The starting design is a nanobody set against an HPr family phosphocarrier protein from Eubacteriales. All structures and effects described here come from computer modelling and have not been checked by experiment.

Target sequence: MKIMRIKLNTLNDANSLVKSIDKYNYDIDAVCGRYVIDAKSIMGLLSLGIPKEIFIVIHTNNKDVISKFEEDISKWKVEE

Starting nanobody, numbered sequentially along the chain: EVQLVESGGGLVQAGGSLRLSCVASGINVFEFFIAWYRQPPGNERDWVATIRGSKIIYADSVKGRFTVSRDNAKNTLYLQMNSLEPEDTATYYCWDLGLEIWGQGTLVTVSS

Co-folded model of the target and the binder:
């Protein structure tokens, strides 16, 4: 499992995030405070209130998948 | 002071079962996102399972063999481990995202 902090500034960021991660056949959560939603759900992401910093979590131990996932979301990462 | 304390580890033969406990003290901390991890000797920590709200997600290597449950009255999370294999040998930890804390771990050794 990998947890990363990202910032979504616009609705386009949220749409692009969903498109980038939808290909992964894993559970991916967006976590904001006490709220946990499906990061593949555009309606879920918008419900958190954009612009927003969130934790994004991919549930796998496959290191190749994690590395590719980090690369695909790298442009939104807050702390690299 | 808030702490996570794991217990229930020990030596067990392959095919056996163990139940681990993670007790939170100080406050009710099982609110939204809790995970079990394990660290095999000389290796990195691996994710085992996540419990969040009413949903539980398992790593593929343990799915069907391990079960997470909780007892809110005791502020305790359980990991029931069945059909244990030598590759399950590790120190097992619980972790809470909201508190960003780890327990001290409990050692599980599975002999062939």
């Amino acid at each position: 499992m990998k947890i990363m902090r990202i910032k979504l500034n616009t609705l386009n960021d949220a749409n692009s995030l969903v498109k980038s991660i939808d290909k992964y056949n894993y559970d991916i959560d967006a976590v904001c405070g006490r709220y946990v939603i499906d990061a593949k759900s555009i309606m879920g992401l918008l419900s958190l209130g954009i612009p927003k910093e969130i934790f994004i979590v991919i549930h796998t131990n496959n290191k190749d998948v994690i590395s590719k996932f980090e690369e695909d979301i790298s442009k939104w990462k807050v702390e690299e | 002071e808030v702490q996570l304390v794991e217990s229930g580890g020990g030596l067990v033969q392959a095919g056996g079962s163990l139940r681990l406990s993670c007790v939170a003290s100080g406050i009710n901390v099982f609110e939204f996102f809790i995970a079990w991890y394990r660290q095999p000797p000389g290796n990195e920590r691996d994710w085992v399972a996540t419990i969040r709200g009413s949903k539980i997600i398992y790593a593929d290597s343990v799915k069907g063999r391990f079960t997470v449950s909780r007892d809110n009255a005791k502020n305790t999370l359980y990991l029931q481990m069945n059909s244990l294999e030598p590759e399950d040998t590790a120190t097992y930890y619980c972790w809470d995202l909201g508190l960003e804390i780890w327990g001290q771990g409990t050692l599980v050794t599975v002999s062939s």

The binder's Phe33 (CDR1), Trp95 and Leu97 (CDR3) cover a largely hydrophobic patch formed by the target's Met1 and strand residues Ile3, Val31 and Val57. Framework Trp47, with Thr50 and Ile57 of CDR2, meets the target loop around His59. Salt bridges join the binder's Glu31, Glu44 and Arg52 to the target's Arg34, Lys63 and Asp29, respectively.

What does Thr50Leu do in CDR2, where the threonine lies against the target's His59 and hydrogen-bonds to it? The variant is a far poorer predicted binder than the start, and the model cannot place it reliably. Leucine has no hydroxyl for that bond and may also be too bulky.

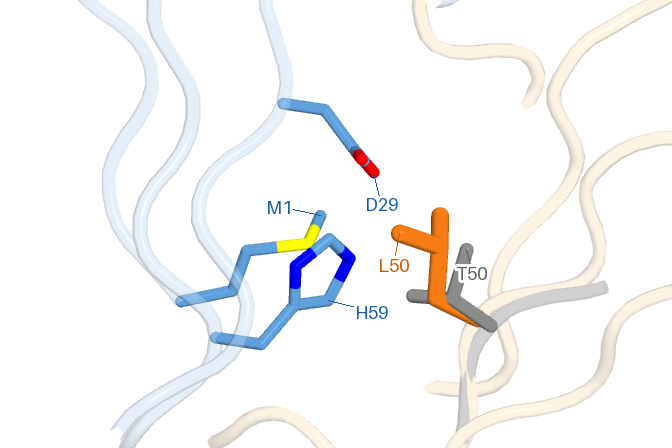
Thr50Leu is laid onto the earlier pose by the target's Met1, Asp29 and His59, with the old side chain gray, the new one orange and target residues blue. Each close-up shows one of several predicted models, with close polar atoms joined by dashes; some don't hold up in repeat predictions, and the text doesn't count them.

How does Phe32Ala fare, removing a CDR1 ring that rests on the target's Arg34? It outperforms the start in silico and becomes the running best. Alanine makes no lasting contact, and the binder's Phe33 and Arg52 lose some packing, so the contacts do not explain the gain.

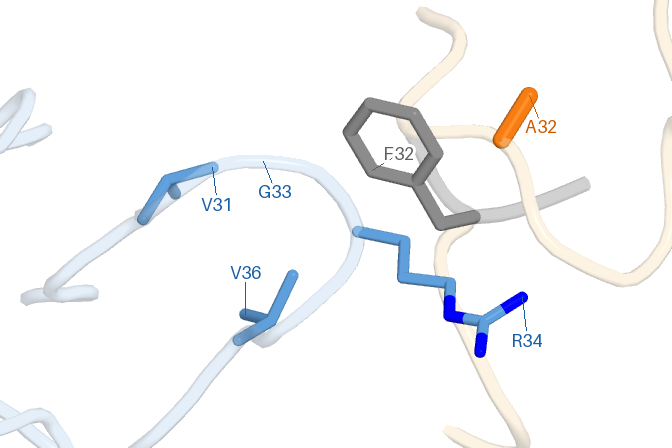
Phe32Ala is shown with the target's Val31, Gly33, Arg34 and Val36.

What comes of Ile57Val, shortening a CDR2 side chain that touches the target's Asp27 and His59? It comes out ahead in the prediction and is carried forward. Valine keeps both neighbours, while the binder's Phe33 reaches the target's Val36 and Arg52 gains a salt bridge to the target's Asp27. The smaller residue may let the surfaces settle closer.

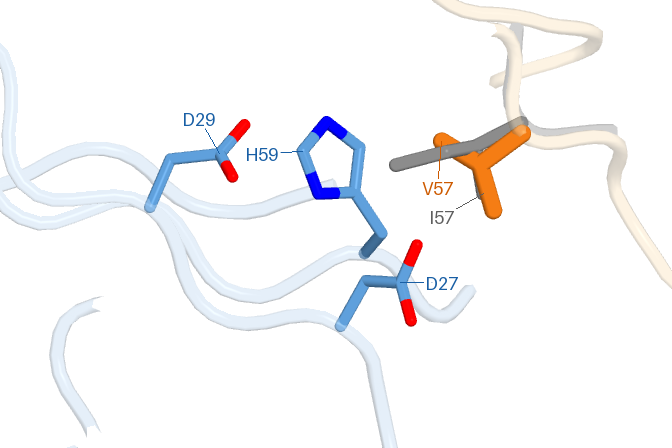
Ile57Val is shown with the target's Asp27, Asp29 and His59.

Does Glu100Asp matter, at a CDR3 position that only grazes the target's Arg5 and Phe55? It is expected to hurt badly. Aspartate has no stable contact, the binder's Phe33 loses the target's Met1 and Val57, and the salt bridge to the target's Arg34 goes. Such faint original contacts hardly explain this, though the loop's shape may be sensitive here.

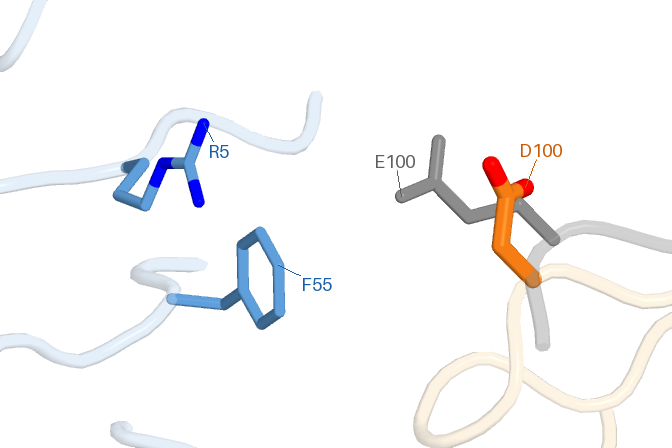
Glu100Asp is shown with the target's Arg5 and Phe55.

What about Leu97Glu, where the CDR3 leucine now sits on the target's Ile3, Val31 and Phe55? The variant is predicted to bind much more weakly than the running best. The pose shifts, leaving glutamate against the target's Val31 and Asp29. Lost hydrophobic cover and repulsion between the acids are the likely costs.

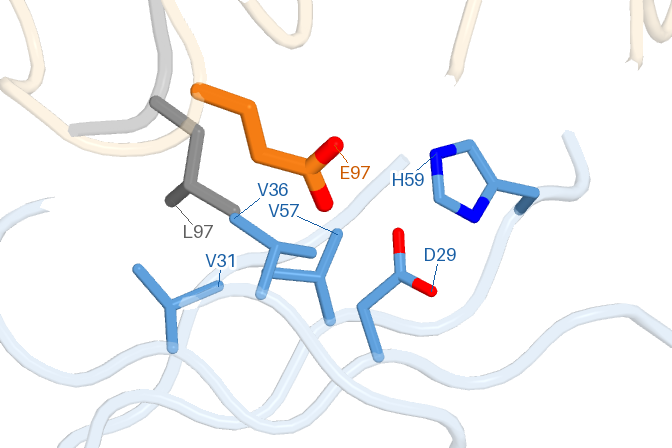
Leu97Glu is shown, with the old binder laid onto the new pose, by the target's Asp29, Val31, Val36, Val57 and His59.

How does Arg52His turn out in CDR2, where arginine pairs with the target's Asp27 and Asp29 and leans on its Val36? It underperforms in silico. Histidine keeps only the valine contact, probably being too short and too weakly charged for the aspartates. The binder's Lys55 picks up the target's Asp29, evidently without making up the loss.

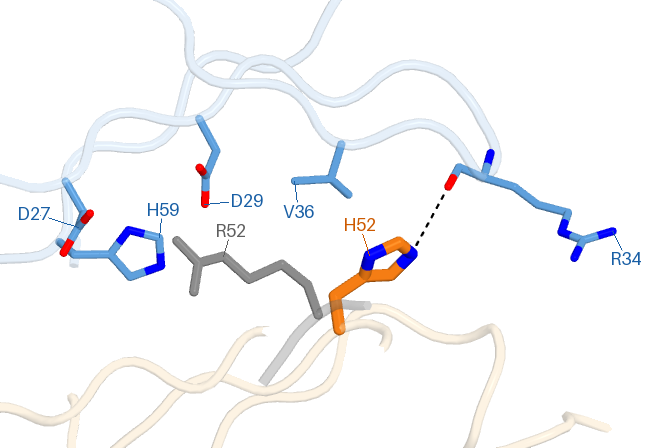
Arg52His is shown with the target's Asp27, Asp29, Arg34, Val36 and His59.

What happens with Phe33Val, at the CDR1 ring spanning the target's Met1, Asp29, Val31, Val36 and Val57? It comes out far behind in the prediction. Of those partners only Val36 remains, the pose moves, and the binder's Arg52 loses its bridge to the target's Asp27. Valine seems too small to fill the ring's space.

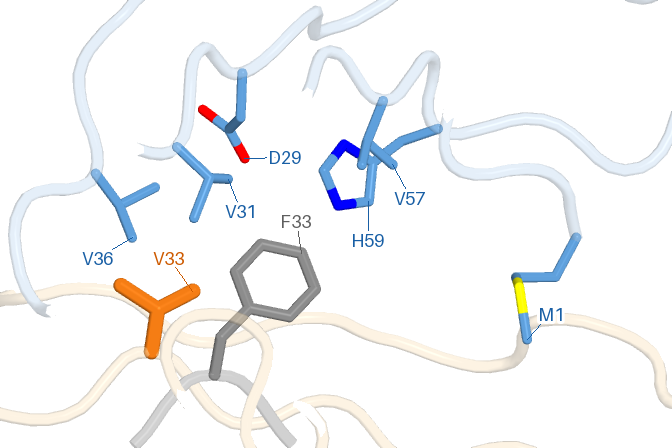
Phe33Val is shown with the target's Met1, Asp29, Val31, Val36, Val57 and His59.

What does Leu97Met/Gly98Tyr do in CDR3, where leucine covers the target's Ile3, Val31 and Phe55 and glycine has no regular partner? The pair is a better predicted binder and becomes the running best. Methionine keeps leucine's contacts and extends to the target's Val57, while tyrosine lies on the target's Val31. Fuller hydrophobic cover may be the reason, but this trial cannot divide the credit.

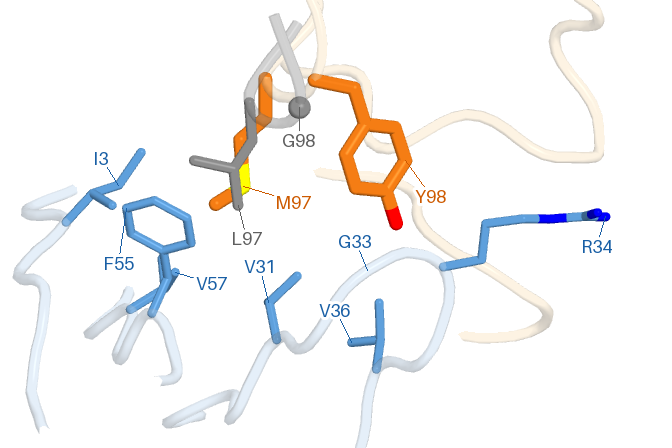
Leu97Met/Gly98Tyr is shown with the target's Ile3, Val31, Gly33, Arg34, Val36, Phe55 and Val57.

How does Lys55Tyr/Ala59Phe fare in CDR2, where lysine has no lasting contact and alanine just brushes the target's Asn61? It underperforms heavily in silico, and no dependable pose emerges. The added rings may crowd the interface, but neither can be blamed individually.

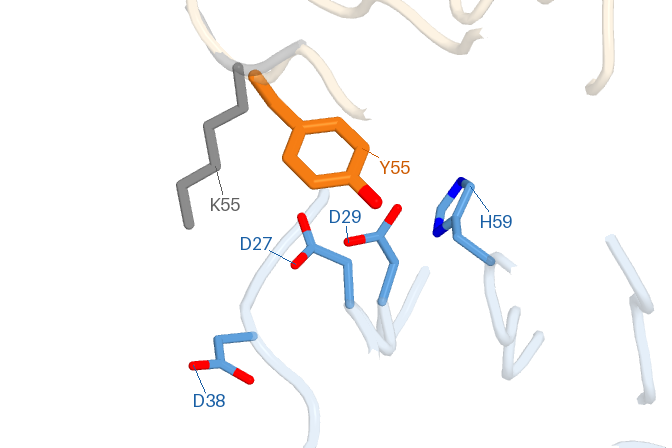
Lys55Tyr is laid onto the earlier pose by the target's Asp27, Asp29, Asp38 and His59.

What follows from Phe33Leu/Thr50Ala, replacing the ring over the target's Met1, Val31, Val36 and Val57 and the threonine bonded to its His59? Predicted binding is far weaker, and the model settles on no clear placement. Hydrophobic bulk and a hydroxyl disappear together, so either loss could be responsible.

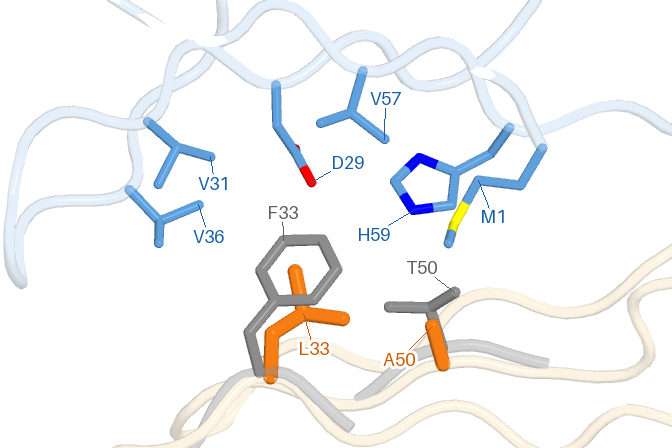
Phe33Leu/Thr50Ala is laid onto the earlier pose by the target's Met1, Asp29, Val31, Val36, Val57 and His59.

What does Phe33His make of that same CDR1 site over the target's methionine and valines? It is a much poorer predicted binder. Histidine hydrogen-bonds to the backbone of the target's Gly33 and Arg34 and touches its Arg34 and Val36, but abandons Met1, Val31 and Val57. A smaller, polar ring apparently cannot replace the hydrophobic cover, even with new hydrogen bonds.

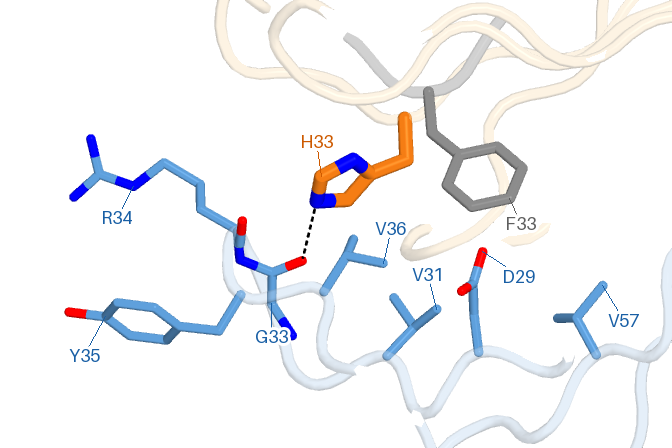
Phe33His is shown with the target's Asp29, Val31, Gly33, Arg34, Tyr35, Val36 and Val57.

What changes with Lys55Arg, at the CDR2 lysine that has no regular partner? The prediction stays about level, and lysine is retained. Arginine forms a salt bridge with the target's Asp29 and a hydrogen bond to the backbone of its Val36. These may add little because the binder's Arg52 already engages that aspartate.

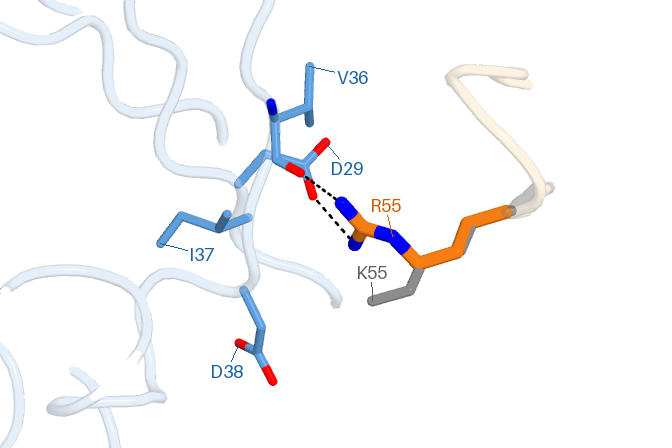
Lys55Arg is shown with the target's Asp29, Val36, Ile37 and Asp38.

How does Phe30Ser do, at a CDR1 position that makes no lasting target contact? It performs much like the running best in silico and is not kept. Serine finds no partner either, suggesting that this side chain lies outside the interface.

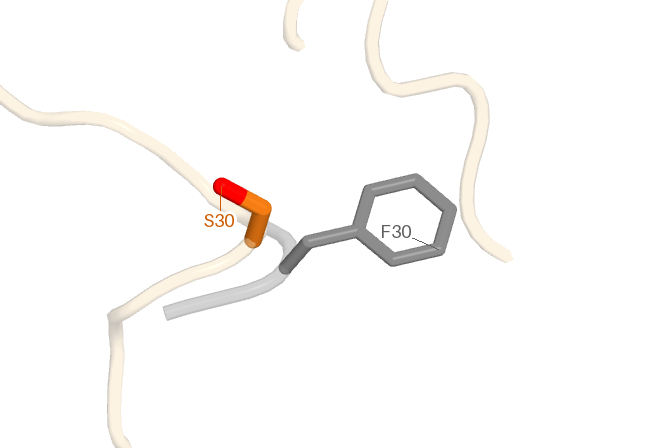
Phe30Ser is shown with no target residue close enough to draw.

And Phe30Leu, swapping the same unengaged ring for an aliphatic side chain? Predicted binding is again essentially unchanged, so phenylalanine stays. Leucine also remains clear of the target, which fits a position tolerant of varied chemistry.

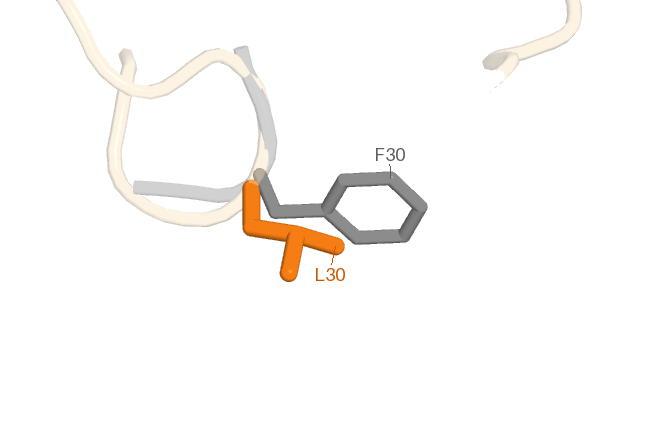
Phe30Leu is shown, again without any target residue in range.

What does Phe33Leu do alone, in place of the ring touching the target's Met1, Val31, Val36 and Val57? It falls far behind in the prediction. Leucine holds the target's Val31 and Val36 but misses its Met1 and Val57, and the binder's Met97 loses the target's Val31 and Phe55. Taken with valine and histidine, this suggests a need for both size and hydrophobicity.

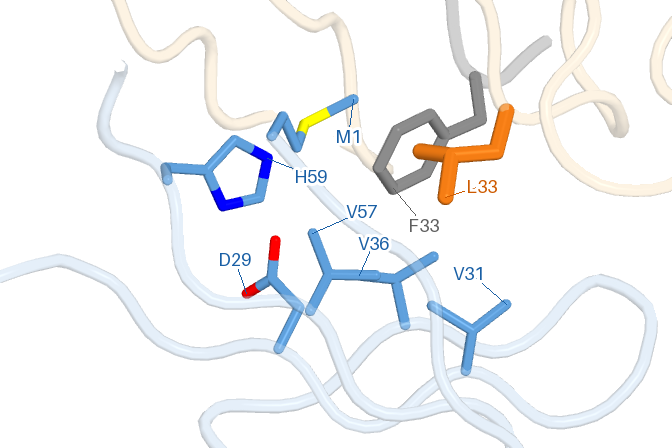
Phe33Leu is shown with the target's Met1, Asp29, Val31, Val36, Val57 and His59.

What about Tyr98Arg, where the CDR3 tyrosine rests on the target's Val31? It is expected neither to help nor to hurt, and tyrosine remains. Arginine instead lies along the target's Arg34 and hydrogen-bonds to the backbone there and at Gly33. One set of contacts may offset the other, or this position may contribute little.

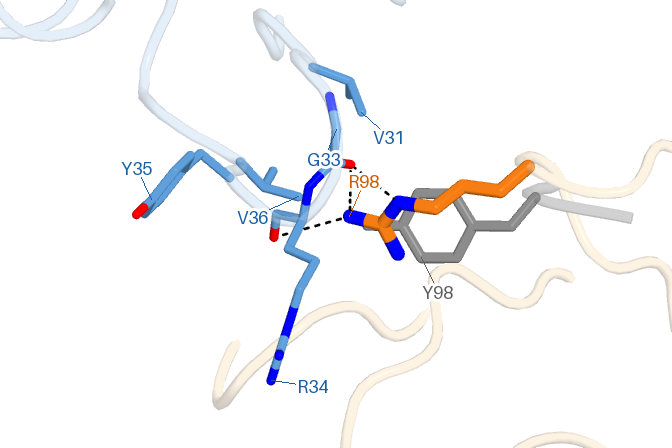
Tyr98Arg is shown with the target's Val31, Gly33, Arg34, Tyr35 and Val36.

How does Val57Thr turn out, at the CDR2 valine against the target's Asp27 and His59? It comes out roughly even in the prediction and is not adopted. Threonine keeps both contacts and hydrogen-bonds to the aspartate, while the binder's Met97 loses the target's Val57. The two side chains are similar in shape, which may matter more here than polarity.

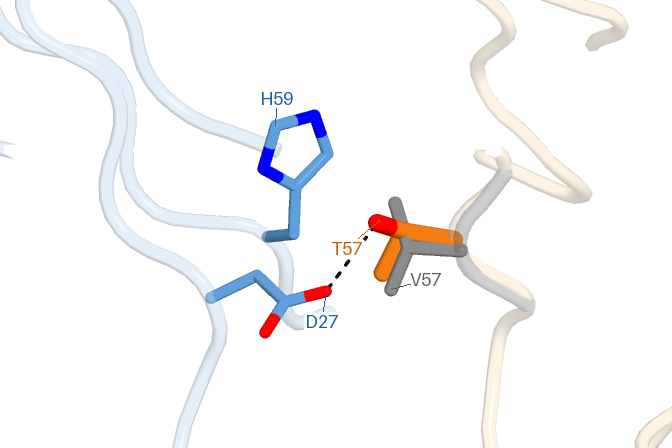
Val57Thr is shown with the target's Asp27 and His59.

The best design overall carries Phe32Ala/Ile57Val/Leu97Met/Gly98Tyr. It far outperforms the start in silico, and its interface is modelled with confidence.

Final sequence: EVQLVESGGGLVQAGGSLRLSCVASGINVFEAFIAWYRQPPGNERDWVATIRGSKIVYADSVKGRFTVSRDNAKNTLYLQMNSLEPEDTATYYCWDMYLEIWGQGTLVTVSS

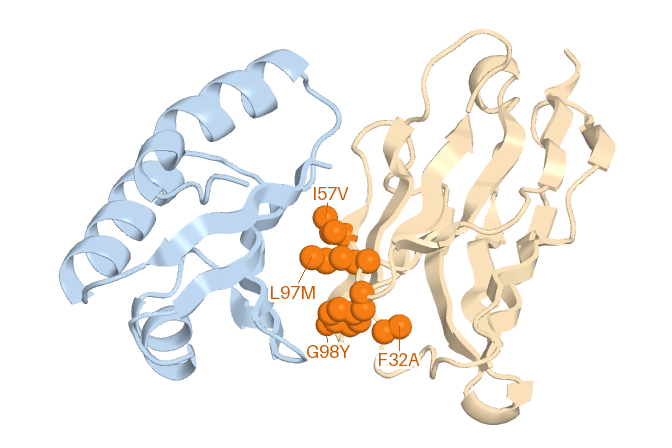
The whole final complex has the target in pale blue, the binder in pale orange and the side chains that differ from the start as orange spheres.

So what does this target want from a binder? The predictions favor broad hydrophobic cover of its Met1, Ile3, Val31, Val36, Phe55 and Val57, supplied chiefly by the binder's Phe33 and Met97 with help from Trp95. They favor Arg52 facing the target's Asp27 and Asp29, Thr50 bonding to its His59, and a compact valine or threonine at binder position 57. Framework Tyr37, Glu44 and Trp47 also hold the target throughout the comparison of start and finish, though no trial tests them.

Alanine is preferred to phenylalanine at binder position 32, while position 30 is tolerant, 55 accepts lysine or arginine, and 98 accepts tyrosine or arginine. The predictions argue against smaller or polar residues at binder position 33, an acid at 97, leucine at 50, histidine at 52, aspartate at 100, and aromatic rings at 55 and 59 together. Extra hydrogen bonds and salt bridges around the rim bring no clear predicted gain, so the hydrophobic centre comes first.